Sequence variation in a minibinder directed at Darcynin 1

The target is Darcynin 1, from Cytophagales.

Target sequence: MYTIFVLYQALPAWLSLSRSQREAFFDRKTTPLFARFEQEVQVRLFDAEAFHARFSDVMMISCNDLNQYYVFMEALRDTELFSKPYIEVKEVIVTRENGFKPFGKVGG

Starting binder sequence: MSSEEAVAEARRLRDRLRELEAQMKALPKGSPEYKALEREVDSVLKQLDDIPATDDPRMLNVLLEMAIAARSSGERFAKIIKKFEAAVDAAARQ

The predicted pose of the binder on its target:
């Protein structure tokens, strides 16, 4: 199992949207997309603006196969998040939860 | 090639891909200049594929970052990711 952190900065086009426009975007685009891929990935969003100067948010993606991440991100890239754009990705960090001590590793 | 050398080369290719993407963004789709840059993107992906498999997880970080920048190269990128994922998974089973 992988846990992937996508560190990104909200861009002026996003910051200029009203609260209702941001909610509409989540309802029409983001939420359905996350639901569409819910069998492949689990996604959590975190605000980081108060803690970091380099990025404003973290998208946490859990998946069993990095191809599932790739297919999900390809679909996400086709949205206004990347085409307008609303965000700029700063870094991607791939981890394994307890990766140095995975269950079953010793039993090999 | 050492894991450190492989990661360094992948980072260089990532930086090149970002540069190519920025140039293509300023050009009309289908123009000769745009098509020339698409060929350079294909060359970057071929060079990336030529990097020997390594078990260094930093390769996955670079590859997944590059996947966001990739154009219509999804199948090739998926194969490259699987190569390095397999190497990392094999090392984790030790």
């Amino acid at each position: 199992m992988y846990t992937i952190f996508v560190l990104y900065q909200a861009l002026p086009a996003w910051l200029s949207l009203s609260r209702s426009q941001r909610e509409a975007f989540f309802d029409r685009k983001t939420t359905p997309l996350f639901a569409r891929f819910e069998q492949e990935v689990q996604v959590r969003l975190f605000d980081a603006e108060a803690f970091h100067a380099r990025f404003s948010d973290v998208m946490m993606i859990s998946c069993n196969d990095l191809n599932q991440y790739y297919v999900f991100m390809e679909a996400l890239r086709d949205t206004e998040l990347f085409s307008k754009p609303y965000i700029e990705v700063k870094e991607v960090i791939v981890t394994r939860e307890n990766g140095f001590k995975p269950f079953g590793k010793v039993g090999g | 090639m050492s894991s450190e050398e492989a990661v360094a080369e992948a980072r260089r290719l990532r930086d090149r891909l970002r540069e190519l993407e920025a140039q293509m963004k300023a050009l009309p789709k289908g123009s000769p200049e745009y098509k020339a840059l698409e060929r350079e993107v294909d060359s970057v992906l071929k060079q990336l594929d030529d990097i020997p498999a390594t078990d260094d997880p930093r390769m996955l970080n670079v590859l997944l970052e590059m996947a966001i920048a990739a154009r219509s190269s999804g199948e090739r990128f998926a194969k490259i990711i699987k190569k390095f994922e397999a190497a990392v998974d094999a090392a984790a089973r030790q």

All structures here are predicted, and every binding outcome is computed from them rather than measured.

The first trial applies L64Y+K82R to helices 3 and 4 of the starting binder, whose placement on the target is too uncertain to assign contacts. It would seem that the pair leaves predicted affinity lower. The variant is not reliably placed either, so no contact explains the loss.

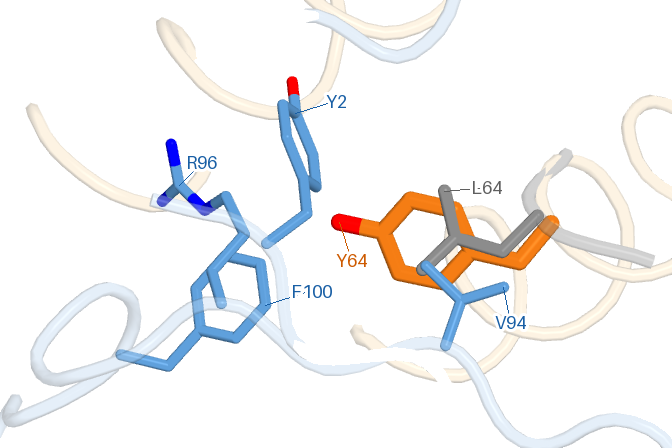
L64Y near target Y2, V94 and R96, with the old binder laid onto the new pose, the old side chain gray, the new one orange and target residues blue. Dashes in these pictures mark polar contacts in a single prediction; the description keeps to bonds found in a majority of the models.

Again from the start, L64I+I81W changes two aliphatic residues whose partners are unknown. According to the prediction, it makes the binder worse at holding the target. The pose stays unresolved, and neither mutation can be blamed alone.

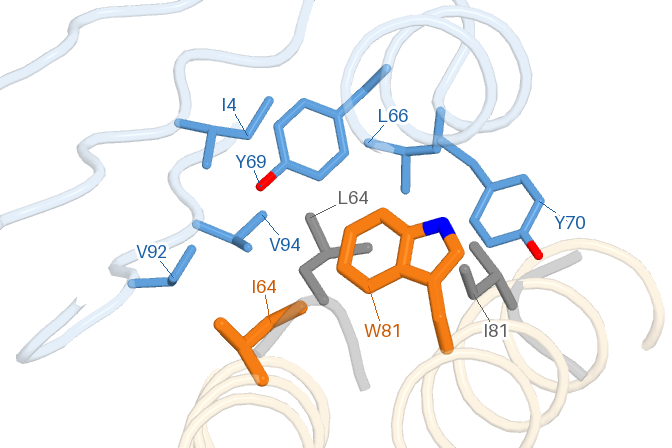
L64I+I81W among target I4, L66, Y69, Y70, V92 and V94.

S73A+V88R alters a loop serine and a helix 4 valine of the starting binder, likewise without assignable contacts. The pair seems not to matter for predicted binding. No dependable pose emerges, and the start is retained.

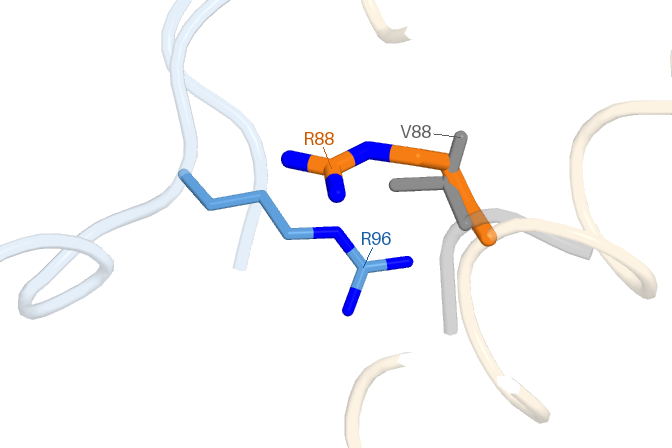
V88R beside target R96.

E85Q replaces a glutamate in helix 4 of the still unplaced binder. As far as predicted binding goes, it is highly beneficial, and the variant becomes the best design so far. Binder Q85 rests against target Y2 and L66 and hydrogen-bonds to the backbone of target N64 and L66. An amide can donate hydrogen bonds as well as accept them, so it probably suits this backbone better than a carboxylate, which is also costly to bury.

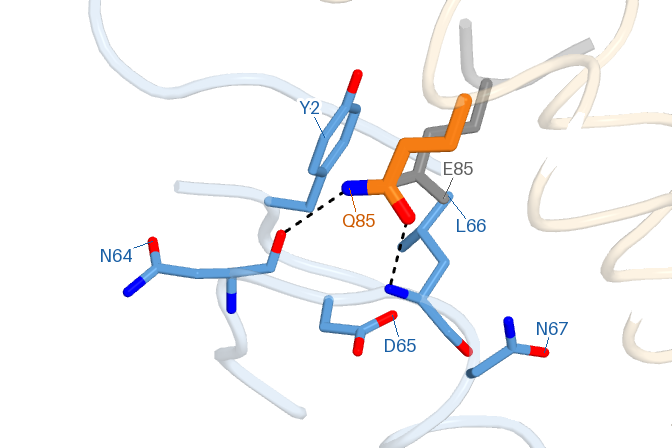
E85Q with target Y2, N64, D65, L66 and N67.

Q85M exchanges that glutamine, with its packing and backbone bonds, for methionine. It would seem to leave modelled affinity far lower, and Q85 stays. The binder no longer docks reliably, which suggests that a flexible nonpolar chain cannot stand in for the amide.

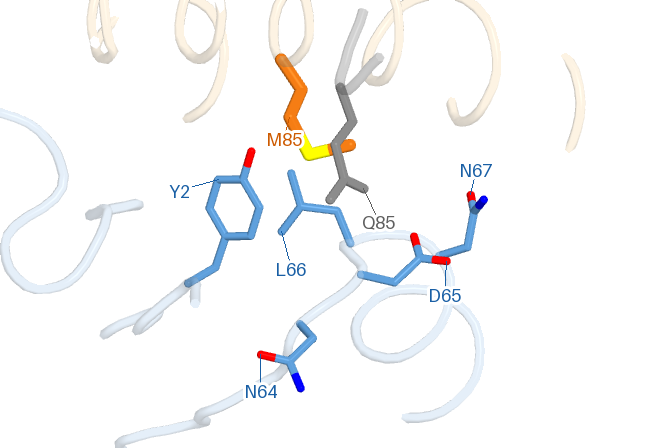
Q85M with target Y2 and N64 through N67.

I68A+F77L reduces binder I68, which touches target M73, F82 and V89, and binder F77, which touches target Y70. According to the prediction, the binder is no better or worse at holding the target, and the pair is not kept. The new A68 only grazes its surroundings, while L77 still meets target Y70. Neither original side chain appears indispensable, although opposing effects could cancel.

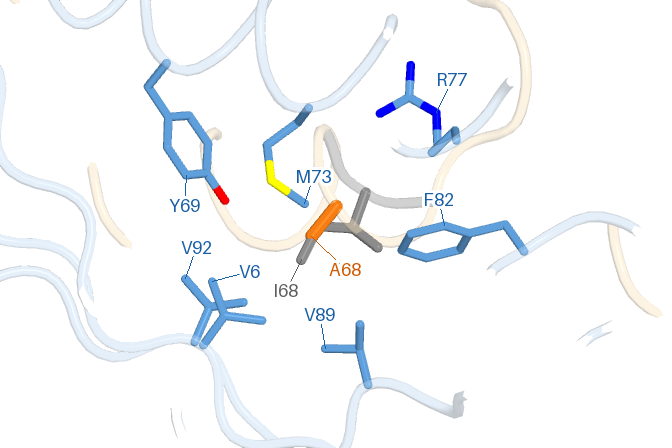
I68A facing target M73, F82, V89 and their neighbours.

Q85H puts histidine in place of the glutamine bonded to the backbone of target N64 and L66. It seems to hurt predicted binding severely and is set aside. No reliable pose remains. Histidine can form hydrogen bonds, but its ring may not present them with the reach and direction of glutamine.

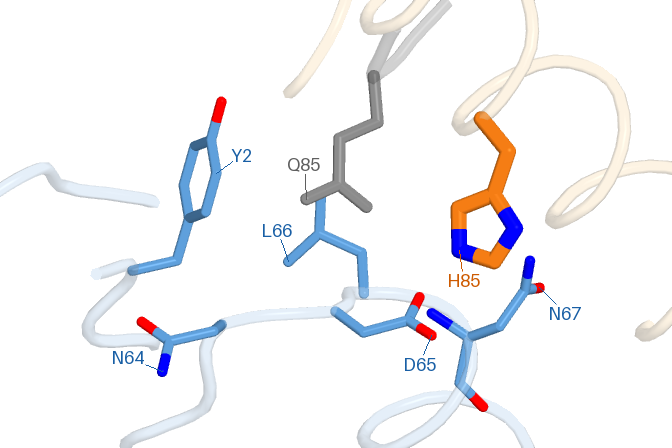
Q85H, laid onto the earlier design's pose, near target Y2, N64 and L66.

I81L+D89R changes binder I81, which lies against target L66, N67 and Y70, and binder D89, which hydrogen-bonds to target Y2. For computed binding the pair is strongly detrimental, and it is dropped. The placement becomes uncertain. Altered branching, reversed charge or both could be responsible.

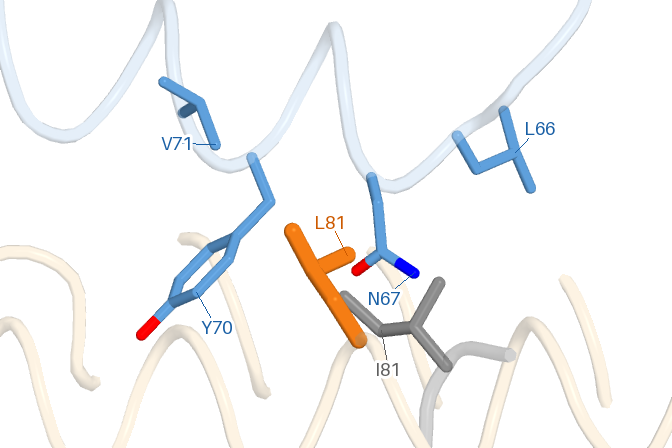
I81L, laid onto the earlier design's pose, near target L66, N67, Y70 and V71.

A67W+F77W enlarges two binder residues that touch target Y70, the first of which also bonds through its backbone to target R77. It would seem that predicted affinity ends up far lower, so the E85Q design stands. New contacts cannot be assigned, but two indole rings may crowd the space around that tyrosine.

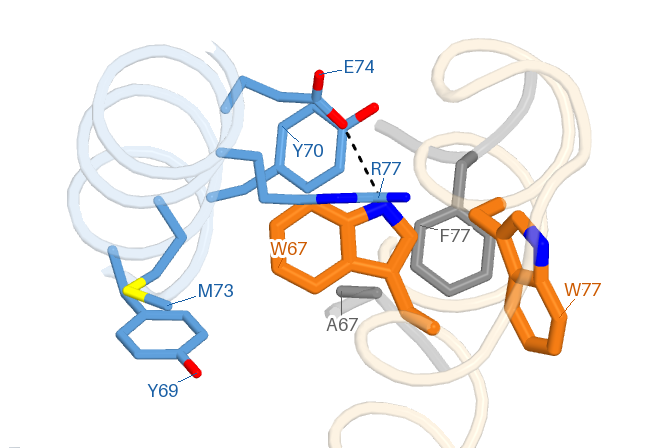
A67W+F77W around target Y69, Y70, M73, E74 and R77.

R71P replaces a binder loop arginine that has no consistent contact with the target. According to the prediction, it makes the binder better at holding the target, and it is carried forward. The proline merely brushes target Y70 and R77, so contacts explain little. It may stiffen the loop, or help by removing a positive charge near target R77.

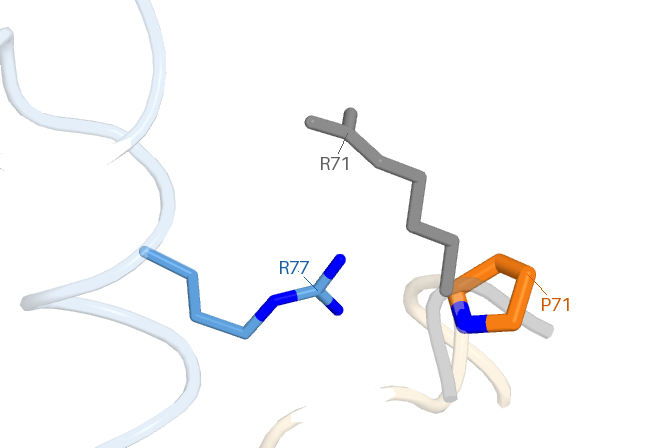
R71P beside target R77.

L64A+I68F changes binder L64, which touches target I4, L66, Y69 and V94, and binder I68, which touches target M73, F82 and V89. The pair seems to help predicted binding and joins the best design so far. Binder A64 keeps its packing and backbone bond with target Y69, while F68 additionally reaches target V6 and V92. Binder A67 shifts from target Y70 to Y69, and binder Q85 loses its bond to target N64. Helix 3 may be settling differently, though the credit cannot be divided between the mutations.

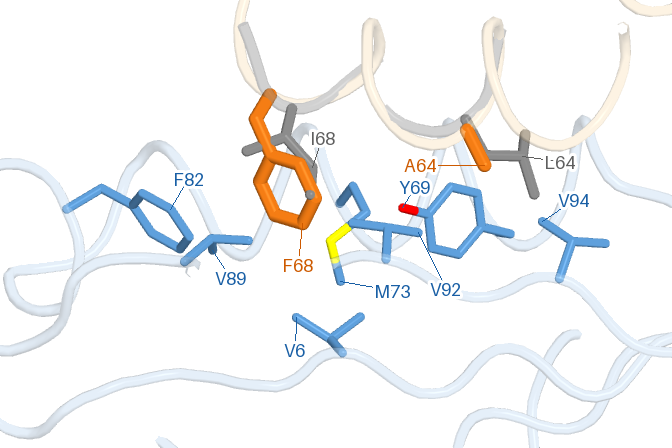
L64A+I68F among target V6, Y69, M73, F82, V89, V92 and V94.

N61Q+F68V replaces that phenylalanine along with binder N61, which touches target V94 and bonds to the backbone of target V92 and V94. As far as modelled binding goes, the pair is beneficial, and both mutations are kept. Binder Q61 preserves the hydrogen bonds, whereas V68 touches only target M73 and V89 and lacks the earlier backbone bond to target R77. Binder E65 also parts from target V92. These reduced contacts do not explain the gain, but a compact valine may fit more easily.

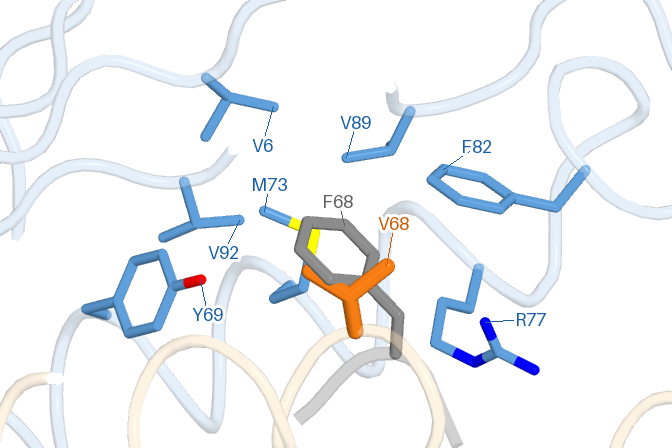
F68V facing target M73, V89 and surrounding residues.

Q61N reverts the glutamine that bonds to the backbone of target V92 and V94. It would seem to leave predicted affinity where it was, and Q61 is retained. Asparagine makes the same bonds and touches target V94, while binder E65 regains target V92 and binder G74 loses its backbone bond to target Y70. Either amide appears to serve, pointing to F68V as the likelier source of the preceding gain.

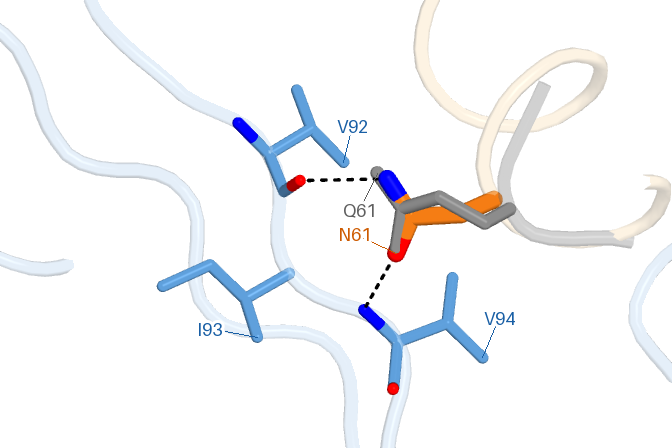
Q61N alongside target V92, I93 and V94.

K25R+A67L alters binder K25 in helix 1, which grazes target F82, and binder A67, which rests on target Y69. According to the prediction, the binder becomes worse at holding the target, and the pair is discarded. The arginine finds no lasting partner, the leucine touches target Y69 and Y70, and binder Q85 gains packing and a hydrogen bond with target D65. Despite the added contacts, leucine may be too bulky beside the tyrosines.

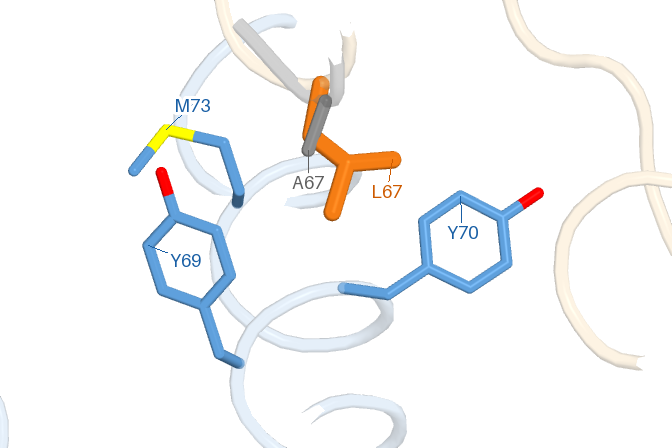
A67L against target Y69, Y70 and M73.

Q94S changes the binder's C-terminal residue, which makes no persistent contact with the target. It seems not to matter for computed binding and is not adopted. Serine is equally unengaged, as expected outside the interface.

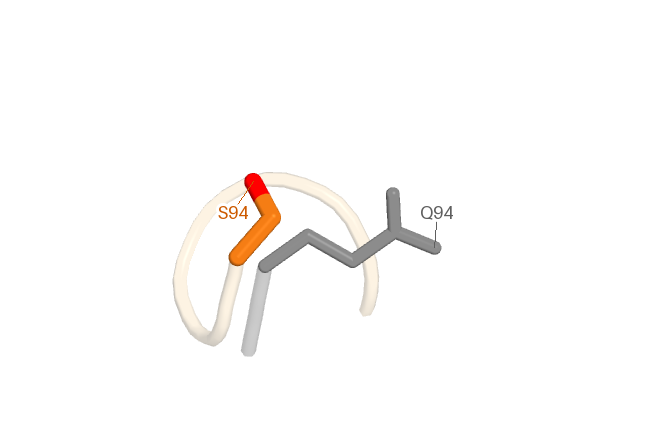
Q94S, with no target residue near enough to be drawn.

A67M+A78G changes binder A67, against target Y69, and binder A78, which touches target Y70 and bonds through its backbone to target N67. For predicted binding the pair is detrimental, so both alanines stay. Methionine adds contact with target Y70, glycine keeps the bond but loses the packing, and binder Q85 now touches target D65. Glycine may loosen helix 4. However, every enlargement of binder position 67 accompanies a loss, which suggests limited room there, although none is tested alone.

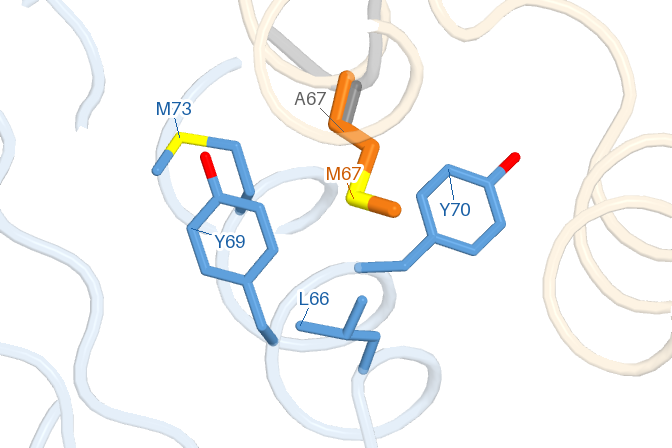
A67M against target L66, Y69, Y70 and M73.

Q85F replaces the glutamine that touches target Y2 and L66 and bonds to the latter's backbone. It would seem to leave modelled affinity far lower, and it is rejected. The ring lies against target Y2, D65 and L66 but cannot make the hydrogen bond, and binder D89 loses its salt bridge to target R96. Packing alone apparently does not replace the amide.

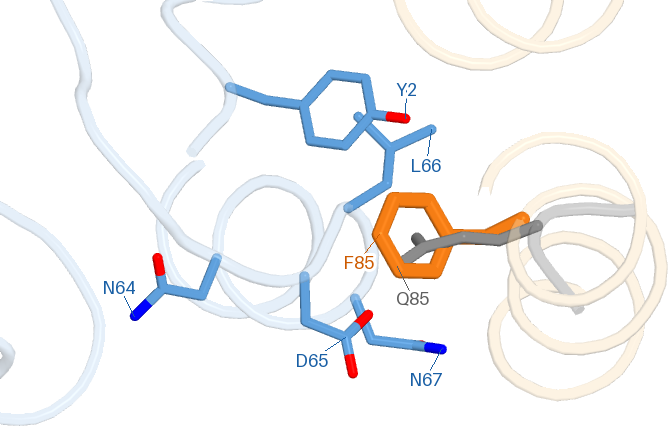
Q85F with target Y2, N64, D65, L66 and N67.

The best design overall carries N61Q+L64A+I68V+R71P+E85Q. It has a confidently modelled interface and is predicted to bind far better than the start.

Final binder sequence: MSSEEAVAEARRLRDRLRELEAQMKALPKGSPEYKALEREVDSVLKQLDDIPATDDPRMLQVLAEMAVAAPSSGERFAKIIKKFQAAVDAAARQ

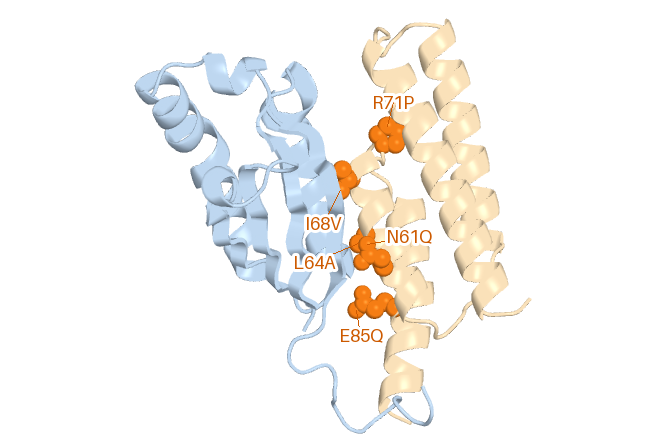
The final complex, with the target pale blue, the binder pale orange and side chains that differ from the start as orange spheres.

The predictions favor a binder that meets Darcynin 1 through helices 3 and 4 and the loop between them. The clearest preference is glutamine at binder position 85, bonded to the backbone of target L66; glutamate, methionine, histidine and phenylalanine all fare far worse. Binder position 61 accepts either asparagine or glutamine against the backbone of target V92 and V94. Compact nonpolar residues appear to suit the rest of the helix 3 contact, with alanine at binder positions 64 and 67 against target Y69 and valine at 68 against target M73 and V89, though this evidence comes from paired mutations. Proline is preferred to arginine at binder position 71.

In helix 4, binder F77, A78 and I81 gather around target Y70, with leucine apparently tolerated at 77, and binder D89 engages target Y2 and R96. Binder L60, against target Y2 and L66, and the backbone bonds of binder A70 and G74 complete the modelled interface, but these positions are untested. The predictions argue firmly against losing the glutamine at binder position 85 and, more tentatively, against bulk at 67, glycine at 78 and the replacements tried for I81 and D89.